# Side-chain swaps in a nanobody designed against SpoVG

The target is septation protein SpoVG from unclassified Elusimicrobiota, possibly a single domain of it: MEITEVRITPRPEEKLKAYVDITLDSCFVVHNIRIVKLEKGLRVFMPARKKEDGTYKEIAHPITSDFRKRLEEKILAAYETKSKEIA

The starting nanobody, numbered sequentially rather than by an antibody scheme: QVQLQESGGGLVQAGGSLRLSCAASGNISDNYPAGWYRQAPGKERELVAGIEGYGLTEYADSVKGRFTISRDNAKNTVYLQMNSLKPEDTAVYYCAVIDLPAGDPNDIEEYWGQGTQVTVSS

Backbone model:
């Protein structure tokens, strides 16, 4: 499975740094991925819905560690590039 | 407000095993992302093992095959099973959790424990 496009929408906020859309195999899109600044650096969060008990449940996410690492690396690399473009 | 209490650290001979526990107190969601970090003297704190809210785990290359992260949602506790311990695993081990509250992504909170010492003698 190939990540064929990464679209970064930057946000000028303290914790939330960007929304992210990805395209998989040129045929499937995942919206509302988020890049968040935490104490140890940037973290990528998968899209989630609110459950009845007020907690969140991820609705699209990796199921293998190798794909998760590739996805996060590709997203963060795209974010760095986007940040340099607009700086 | 969430407080984290690590336990299970101590002194162990090389080749030995320890199991760290991180019990959360306060209100935290059942599917929180969590992780174990370690910091040796003079070094930066590094991720050792992480578990996502959706259950996927990751490990630092230096601990793969030796360490296992797990979670018991009923007990609100995260574990780190450490096998085949080496002197270079000597560090203070910290647990961290991320509370993903309802609403604004800027309301994400990160909580850290006070740390537990692990010392591996040769």
């Amino acid at each position: 499975m190939e990540i064929t496009e990464v679209r970064i929408t930057p946000r000028p906020e303290e914790k939330l740094k960007a929304y992210v859309d990805i395209t998989l195999d040129s045929c499937f899109v995942v919206h509302n991925i988020r890049i968040v600044k935490l104490e140890k650096g940037l973290r990528v969060f998968m899209p989630a819905r609110k459950k009845e008990d007020g907690t969140y449940k991820e609705i699209a996410h990796p199921i293998t560690s190798d794909f998760r690492k590739r996805l996060e690396e590709k997203i963060l690399a795209a974010y760095e590039t986007k940040s340099k473009e607009i700086a | 407000q969430v407080q984290l209490q690590e336990s299970g650290g101590g002194l162990v001979q090389a080749g030995g095993s320890l199991r760290l526990s991180c019990a959360a107190s306060g209100n935290i969601s059942d599917n929180y992302p969590a992780g174990w970090y370690r910091q040796a003297p003079g070094k930066e704190r590094e991720l050792v093992a992480g578990i996502e809210g959706y259950g996927l785990t990751e490990y630092a290359d230096s601990v793969k095959g030796r360490f296992t992260i797990s979670r018991d949602n009923a007990k609100n506790t995260v574990y780190l099973q450490m096998n085949s311990l080496k002197p270079e695993d000597t560090a203070v081990y910290y647990c961290a959790v991320i509370d993903l509250p309802a609403g604004d992504p800027n309301d994400i909170e990160e909580y850290w424990g006070q740390g537990t010492q692990v010392t591996v003698s040769s």

All structures and binding effects described here are computed, and none has been measured.

## D30H and P105K

In terms of predicted binding, D30H with P105K makes the nanobody superior to the starting design, and this mutant becomes the current lead. In CDR1, His30 rests against target Thr55, where aspartate had no stable partner. In CDR3, Lys105 gives up proline's contact with target Leu16. Binder Pro33 also reaches target Phe45, so the gain may come from better seating of CDR1.

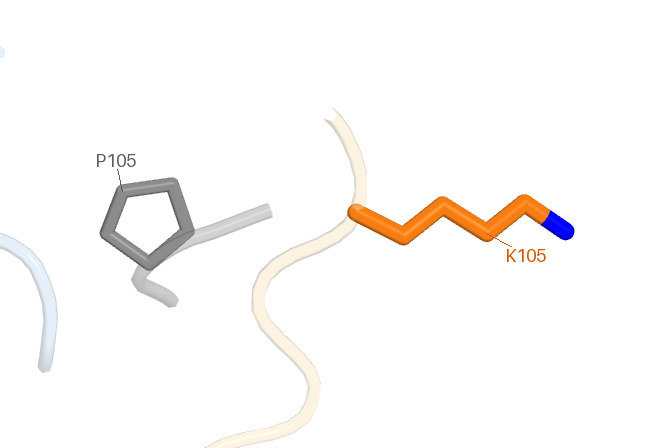
P105K, with the old binder overlaid on the new pose and no target residue near enough to draw; close-ups show old side chains gray, new ones orange and target residues blue. Here and below, any dashes link polar atoms that lie close in one sampled model; some don't hold up in repeat predictions, and the text doesn't count them.

## E52W and A102Y

If E52W and A102Y are tested together, they are predicted to come out ahead of the current lead, and both are kept. In CDR2, Trp52 trades a salt bridge to target Arg43 for packing against Arg43, Phe45 and Arg68, while binder Glu58 takes over the bridge. In CDR3, Tyr102 retains alanine's contacts with target Ala48 and Tyr56, reaches Arg34 and Pro47, and hydrogen-bonds to the Met46 backbone. Both rings plausibly fill underused space.

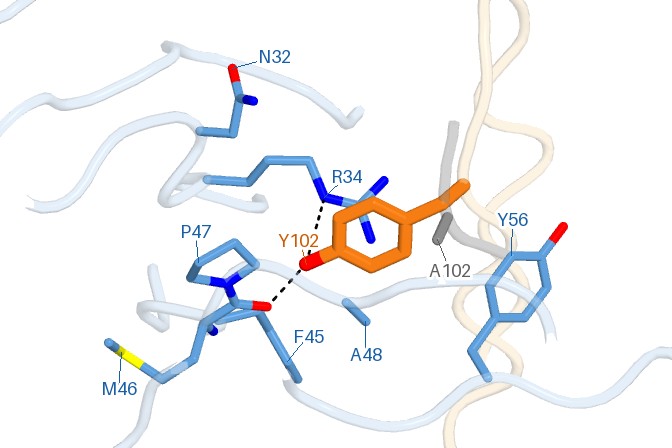
A102Y beside target Arg34, Met46, Pro47, Ala48 and Tyr56.

## G53N and I98V

One would expect the G53N, I98V mutant to bind more tightly than the current lead, which it replaces. Binder Gly53 only grazed target Glu58, whereas asparagine hydrogen-bonds to it. Val98, in CDR3, covers target Leu38 and Phe45 as isoleucine did. The new hydrogen bond is the likelier source of the gain.

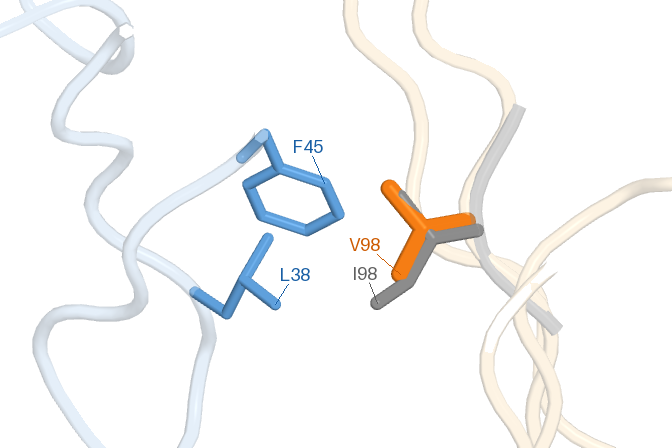
I98V beside target Leu38 and Phe45.

## S29E, N53Y and V98W

S29E, N53Y and V98W leave the nanobody far inferior to the current lead in predicted binding, and are discarded. No reliable pose emerges, so explanations are tentative. Binder Glu29 brings negative charge near target Asp53, while Tyr53 and Trp98 may crowd sites that held smaller side chains.

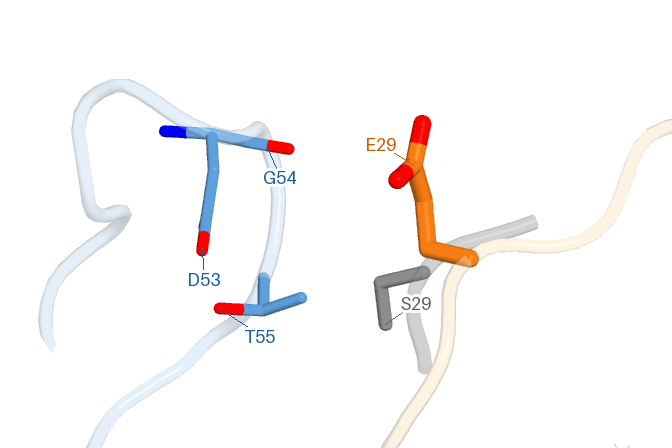
S29E beside target Asp53, Gly54 and Thr55.

## L56I, E58D, L100V and G103I

Tested together, L56I, E58D, L100V and G103I are expected to fall far behind the current lead, which stands. Binder Ile56 still lies along target Pro62 to Thr64, and Asp58 still pairs with target Arg43 and Arg68. Val100 exchanges target Arg34 for Tyr56, and Ile103 gains a backbone hydrogen bond with target Ala48. These contacts do not explain so large a drop.

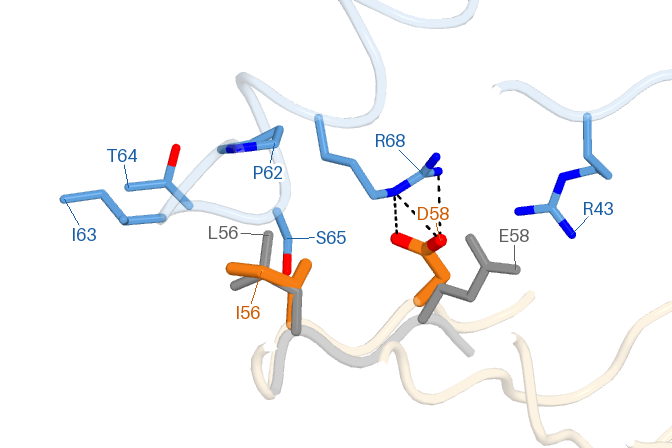
L56I and E58D beside target Arg43, Pro62, Ile63, Thr64 and Arg68.

## S29Y, Y32N and P33L

The S29Y, Y32N, P33L mutant is expected to bind more tightly than the current lead and takes its place. Within CDR1, Tyr29 meets target Gly54 where serine met Thr55. Asn32 reaches target Phe45, which tyrosine did not, and Leu33 preserves proline's contact with that ring. Binder Asn53 also gains a hydrogen bond to the target Tyr56 backbone, suggesting that the loops settle more favorably.

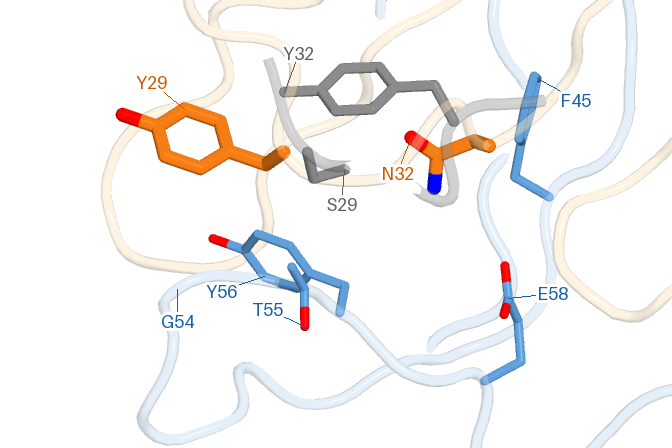
S29Y and Y32N beside target Phe45, Gly54, Thr55, Tyr56 and Glu58.

## N53D and L100F

For predicted binding, N53D with L100F is inferior to the current lead and is set aside. Binder Asp53 loses asparagine's hydrogen bonds and places a negative charge beside target Glu58. Phe100 touches target Arg34, Val36 and Phe45, just as leucine did, so charge repulsion is the more probable cause.

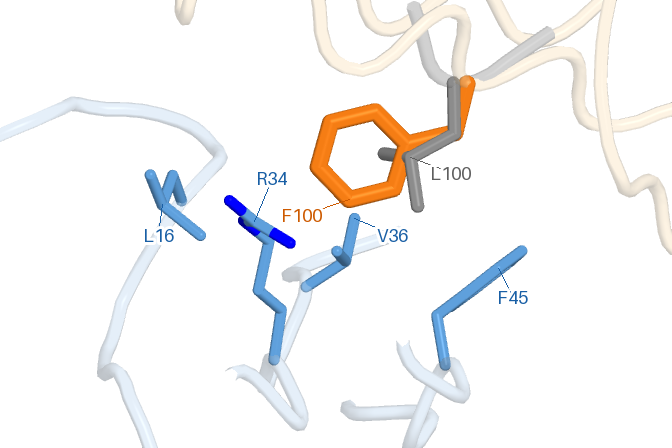
L100F beside target Leu16, Arg34, Val36 and Phe45.

## H30S, P101L and N106D

If tested, H30S, P101L and N106D are predicted to finish ahead of the current lead, and all are carried forward. Binder Asn106 only brushed target Glu13, but Asp106 packs against Glu13 and Lys15 and hydrogen-bonds to the backbone of Lys15 and Leu16. A carboxylate suits backbone NH groups, which may outweigh the nearby negative charge. Ser30 loosens histidine's contact with target Tyr56, and Leu101 stays peripheral. Binder Asn32 gains a hydrogen bond to target Glu58.

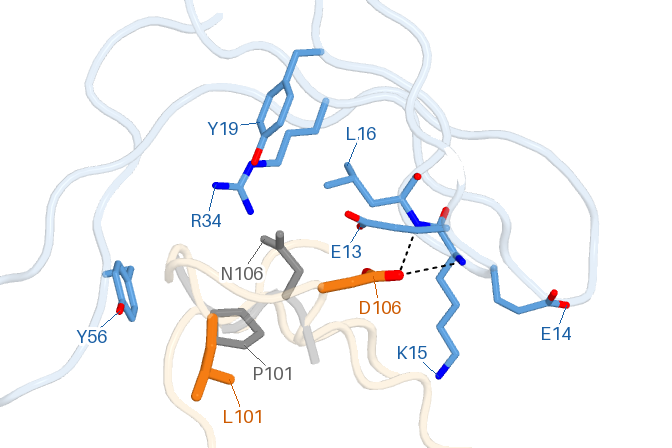
N106D and P101L beside target Glu13, Lys15, Leu16, Arg34 and Tyr56.

## L33H, N53L and E110F

One would expect L33H, N53L and E110F to give much weaker binding than the current lead, so none is retained. Binder His33 sits more closely on target Phe45, but Leu53 cannot hydrogen-bond to target Glu58, and Asn32 lets go of it too. In CDR3, Phe110 spreads over target Val36 to Leu38 while losing glutamate's bond to the Glu39 backbone. Added packing apparently cannot replace these polar contacts.

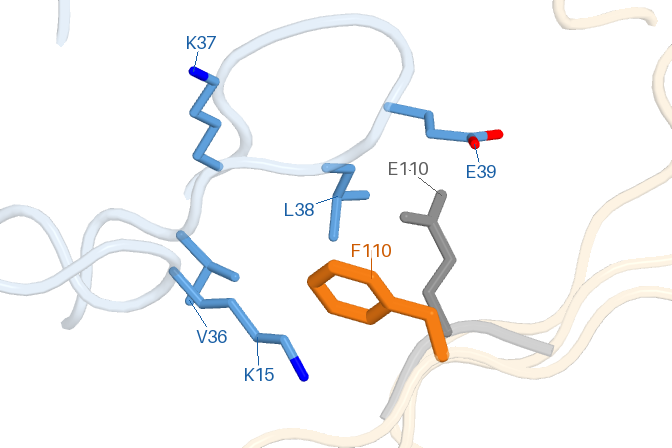
E110F beside target Lys15, Val36, Lys37, Leu38 and Glu39.

## Y29Q, Y54F, L100Y and Y102M

In predicted binding, Y29Q, Y54F, L100Y and Y102M put the nanobody on par with the current lead, which is unchanged. Binder Gln29 keeps a backbone pairing with target Tyr56. Phe54 keeps tyrosine's contacts with target Met46, Glu58, His61 and Pro62, suggesting that the hydroxyl is dispensable. Met102 loses the bond to the target Met46 backbone, while Tyr100 adds packing on target Arg34 and Val36. Gains and losses may cancel.

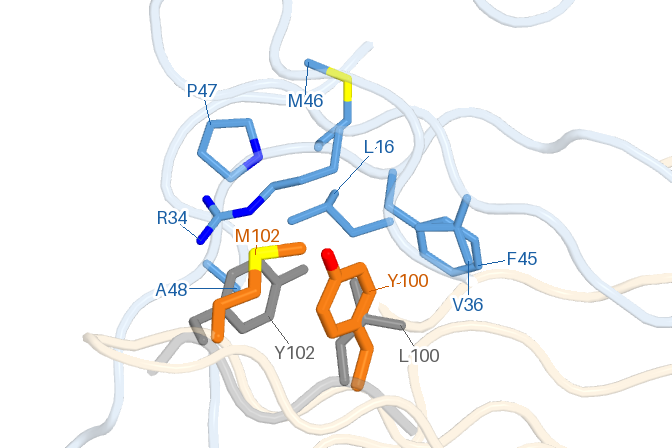
Y102M and L100Y beside target Arg34, Val36, Phe45, Pro47 and Ala48.

## L56F, D106V and I108K

Put to the test, L56F, D106V and I108K are expected to trail the current lead by a wide margin, and are dropped. The complex cannot be modelled with confidence. Binder Phe56 may overfill leucine's site near target Pro62, Val106 cannot make aspartate's side-chain hydrogen bonds, and Lys108 puts charge where isoleucine lay against target Lys15, Leu16 and Val36.

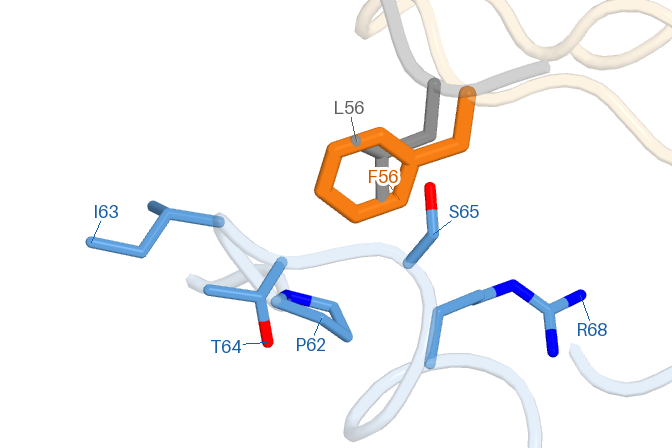
L56F beside target Pro62, Ile63, Thr64, Ser65 and Arg68.

## Y29L, Y102S and E110I

The Y29L, Y102S, E110I mutant is expected to bind far more weakly than the current lead and is not kept. Binder Leu29 loses the backbone pairing with target Tyr56, and Ser102 only skims the surface that tyrosine covered. Ile110 still touches target Leu38, but neither it nor framework Trp112 now hydrogen-bonds to target Glu39. Losses at separate sites probably add up.

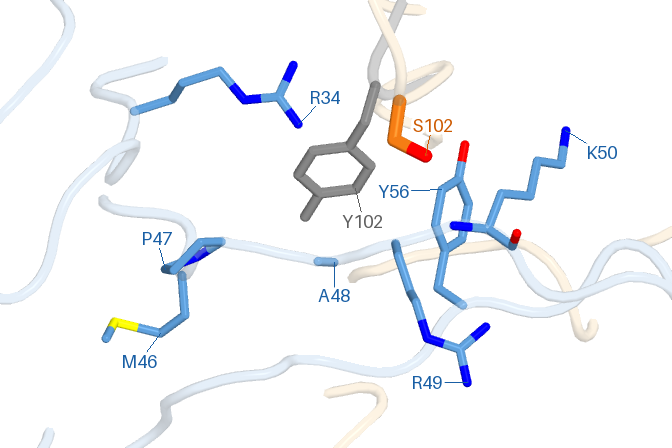
Y102S beside target Arg34, Met46, Pro47, Ala48 and Tyr56.

## S30T, Y54L, Y102L and D106Y

As modelled, S30T, Y54L, Y102L and D106Y make a binder far inferior to the current lead, which remains. Binder Thr30 gains packing on target Tyr56, but Leu54 loses target Met46 and Pro62, and Leu102 loses Arg34, Met46 and Pro47. Tyr106 abandons the target loop around Lys15. The damage is too widespread to assign to one swap.

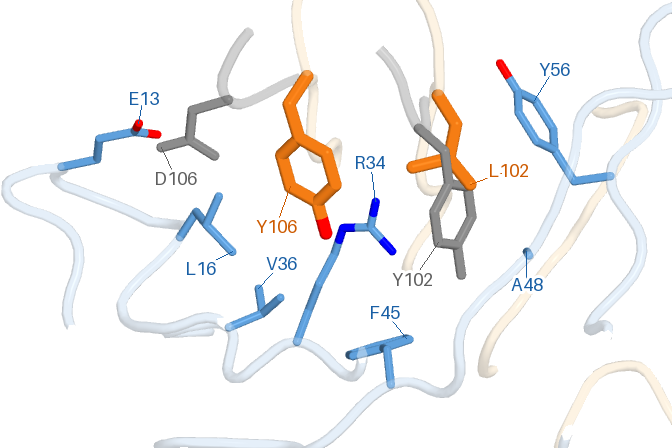
Y102L and D106Y beside target Glu13, Leu16, Arg34, Ala48 and Tyr56.

## N53R and Y102K

If N53R and Y102K are tested, they are predicted to come out level with the current lead, which is retained. Binder Arg53 turns a hydrogen bond with target Glu58 into a salt bridge and also bonds to the target Tyr56 backbone. Lys102 keeps none of tyrosine's contacts. Favorable charge at position 53 may offset that loss.

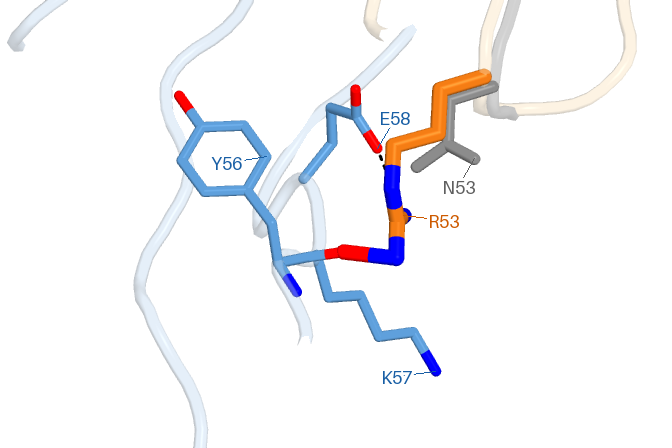
N53R beside target Tyr56, Lys57 and Glu58.

## W52I, T57E and Y102M

One would expect W52I, T57E and Y102M to weaken binding greatly relative to the current lead, and they are rejected. Binder Ile52 reaches target Arg68 but no longer Phe45. Glu57 preserves threonine's backbone bond to target Ser65, and Met102 again lacks the bond to target Met46. Since Met102 appeared in an evenly matched mutant, suspicion falls mainly on the lost tryptophan.

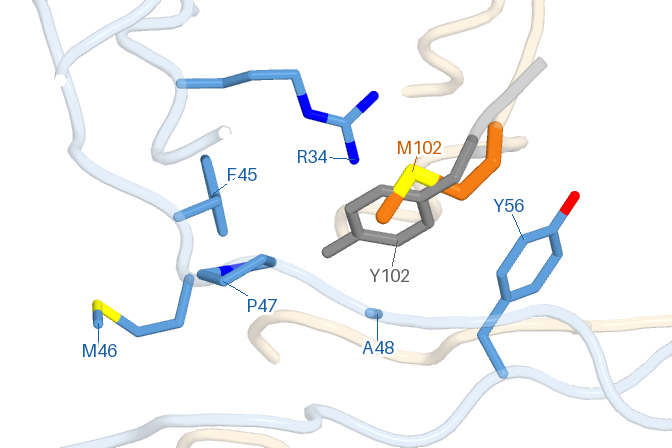
Y102M beside target Arg34, Phe45, Met46, Ala48 and Tyr56.

## L33Q and Y102V

In terms of predicted binding, L33Q with Y102V is inferior to the current lead and goes no further. Binder Gln33 rests on target Phe45, which leucine only grazed. Val102 holds target Ala48 and Tyr56 but loses Arg34, Pro47 and the Met46 backbone, probably without enough compensation elsewhere.

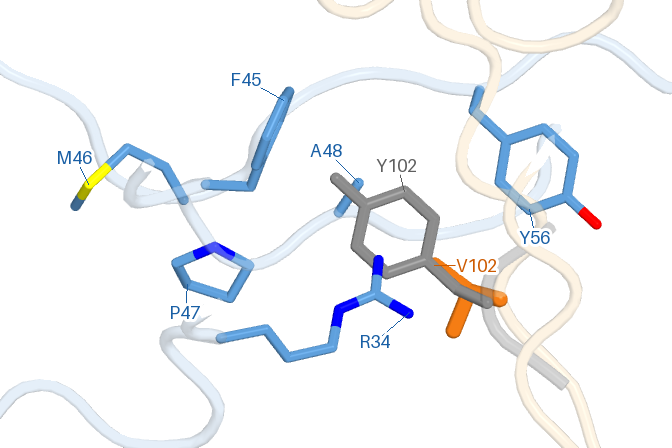
Y102V beside target Arg34, Met46, Pro47, Ala48 and Tyr56.

## N53S, L100I, K105P and E109K

Tested as a set, N53S, L100I, K105P and E109K are predicted to move ahead of the current lead, and are adopted. Binder Ser53 keeps the hydrogen bond to target Glu58, and Ile100 stays on target Phe45. The restored Pro105 touches target Glu13, where lysine had no partner, and may stiffen CDR3. Position 109 makes no lasting contact before or after. These modest changes do not fully explain the gain.

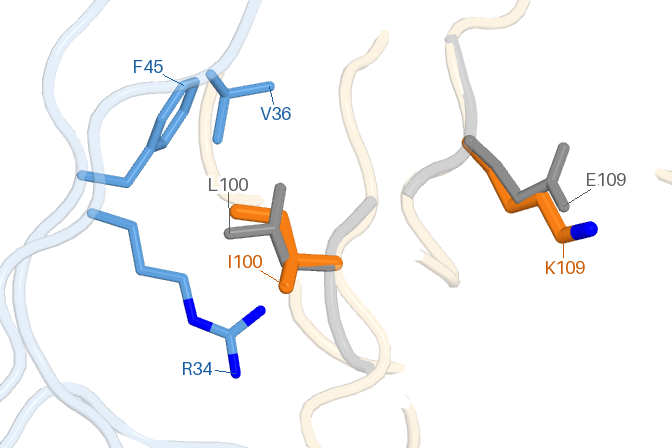
L100I and E109K, with target Arg34, Val36 and Phe45.

## Y54I and E110D

The Y54I, E110D mutant is expected to bind much more weakly than the current lead and is discarded. It yields no trustworthy pose. Binder Ile54 lacks the ring that lay against target His61 and Pro62, and Asp110 may be too short to reach the target Glu39 backbone.

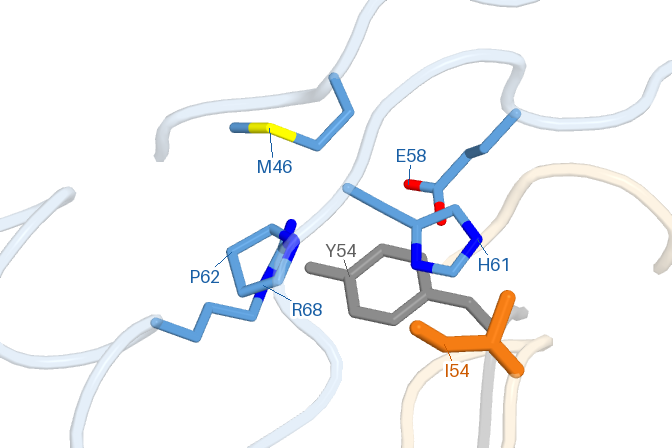
Y54I beside target Met46, Glu58, His61, Pro62 and Arg68.

## L56K and Y102A

For predicted binding, L56K with Y102A is far inferior to the current lead, which stays. Binder Lys56 hydrogen-bonds to the target Ile63 backbone but loses Pro62 and Arg68, whose positive charge may repel it. Ala102 gives up nearly all of tyrosine's contacts. Both swaps plausibly contribute.

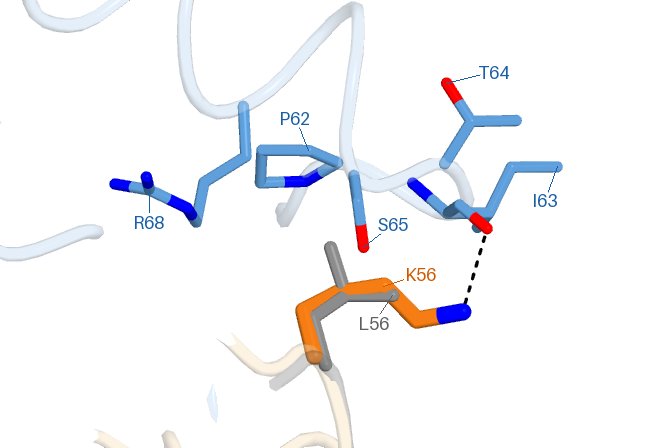
L56K beside target Pro62, Ile63, Thr64, Ser65 and Arg68.

## What SpoVG wants from a binder

The best design overall is the mutant completed by N53S, L100I, K105P and E109K. It has a confidently modelled interface and far better predicted binding than the start.

Its sequence is: QVQLQESGGGLVQAGGSLRLSCAASGNIYSNNLAGWYRQAPGKERELVAGIWSYGLTEYADSVKGRFTISRDNAKNTVYLQMNSLKPEDTAVYYCAVVDILYGDPDDIKEYWGQGTQVTVSS

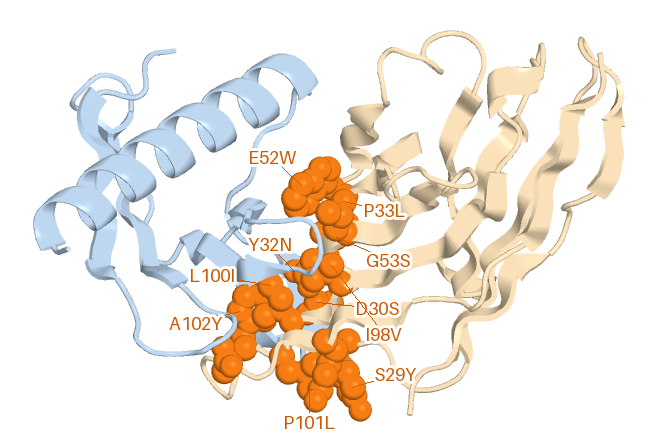
The final complex, with the target pale blue, the binder pale orange and side chains that differ from the start as orange spheres.

Because swaps came in groups, preferences at single positions are inferences. The predictions favor hydrophobic cover for target Phe45, supplied by binder Trp52, Val98 and Ile100. They favor an aromatic ring at binder position 54 and leucine at 56, both near target Pro62. Binder Tyr102 suits the surface around target Arg34 and Ala48, although changes elsewhere appear able to offset its loss.

Polar contacts surround this core. Target Glu58 is best served by a hydrogen-bond donor at binder position 53, such as serine or asparagine, while binder Glu58 pairs with target Arg43 and Arg68. Binder Asp106 and Ile108 hold the target loop at Lys15 and Leu16, and Glu110 and Trp112 hold target Glu39.

The predictions argue against acidic or purely hydrophobic side chains at binder position 53, aliphatic replacements for the rings at 52 and 54, and nonpolar or aromatic substitutes for Asp106 and Glu110. Even conservative swaps of Leu56 or Glu110 occur only in mutants predicted to bind far more weakly.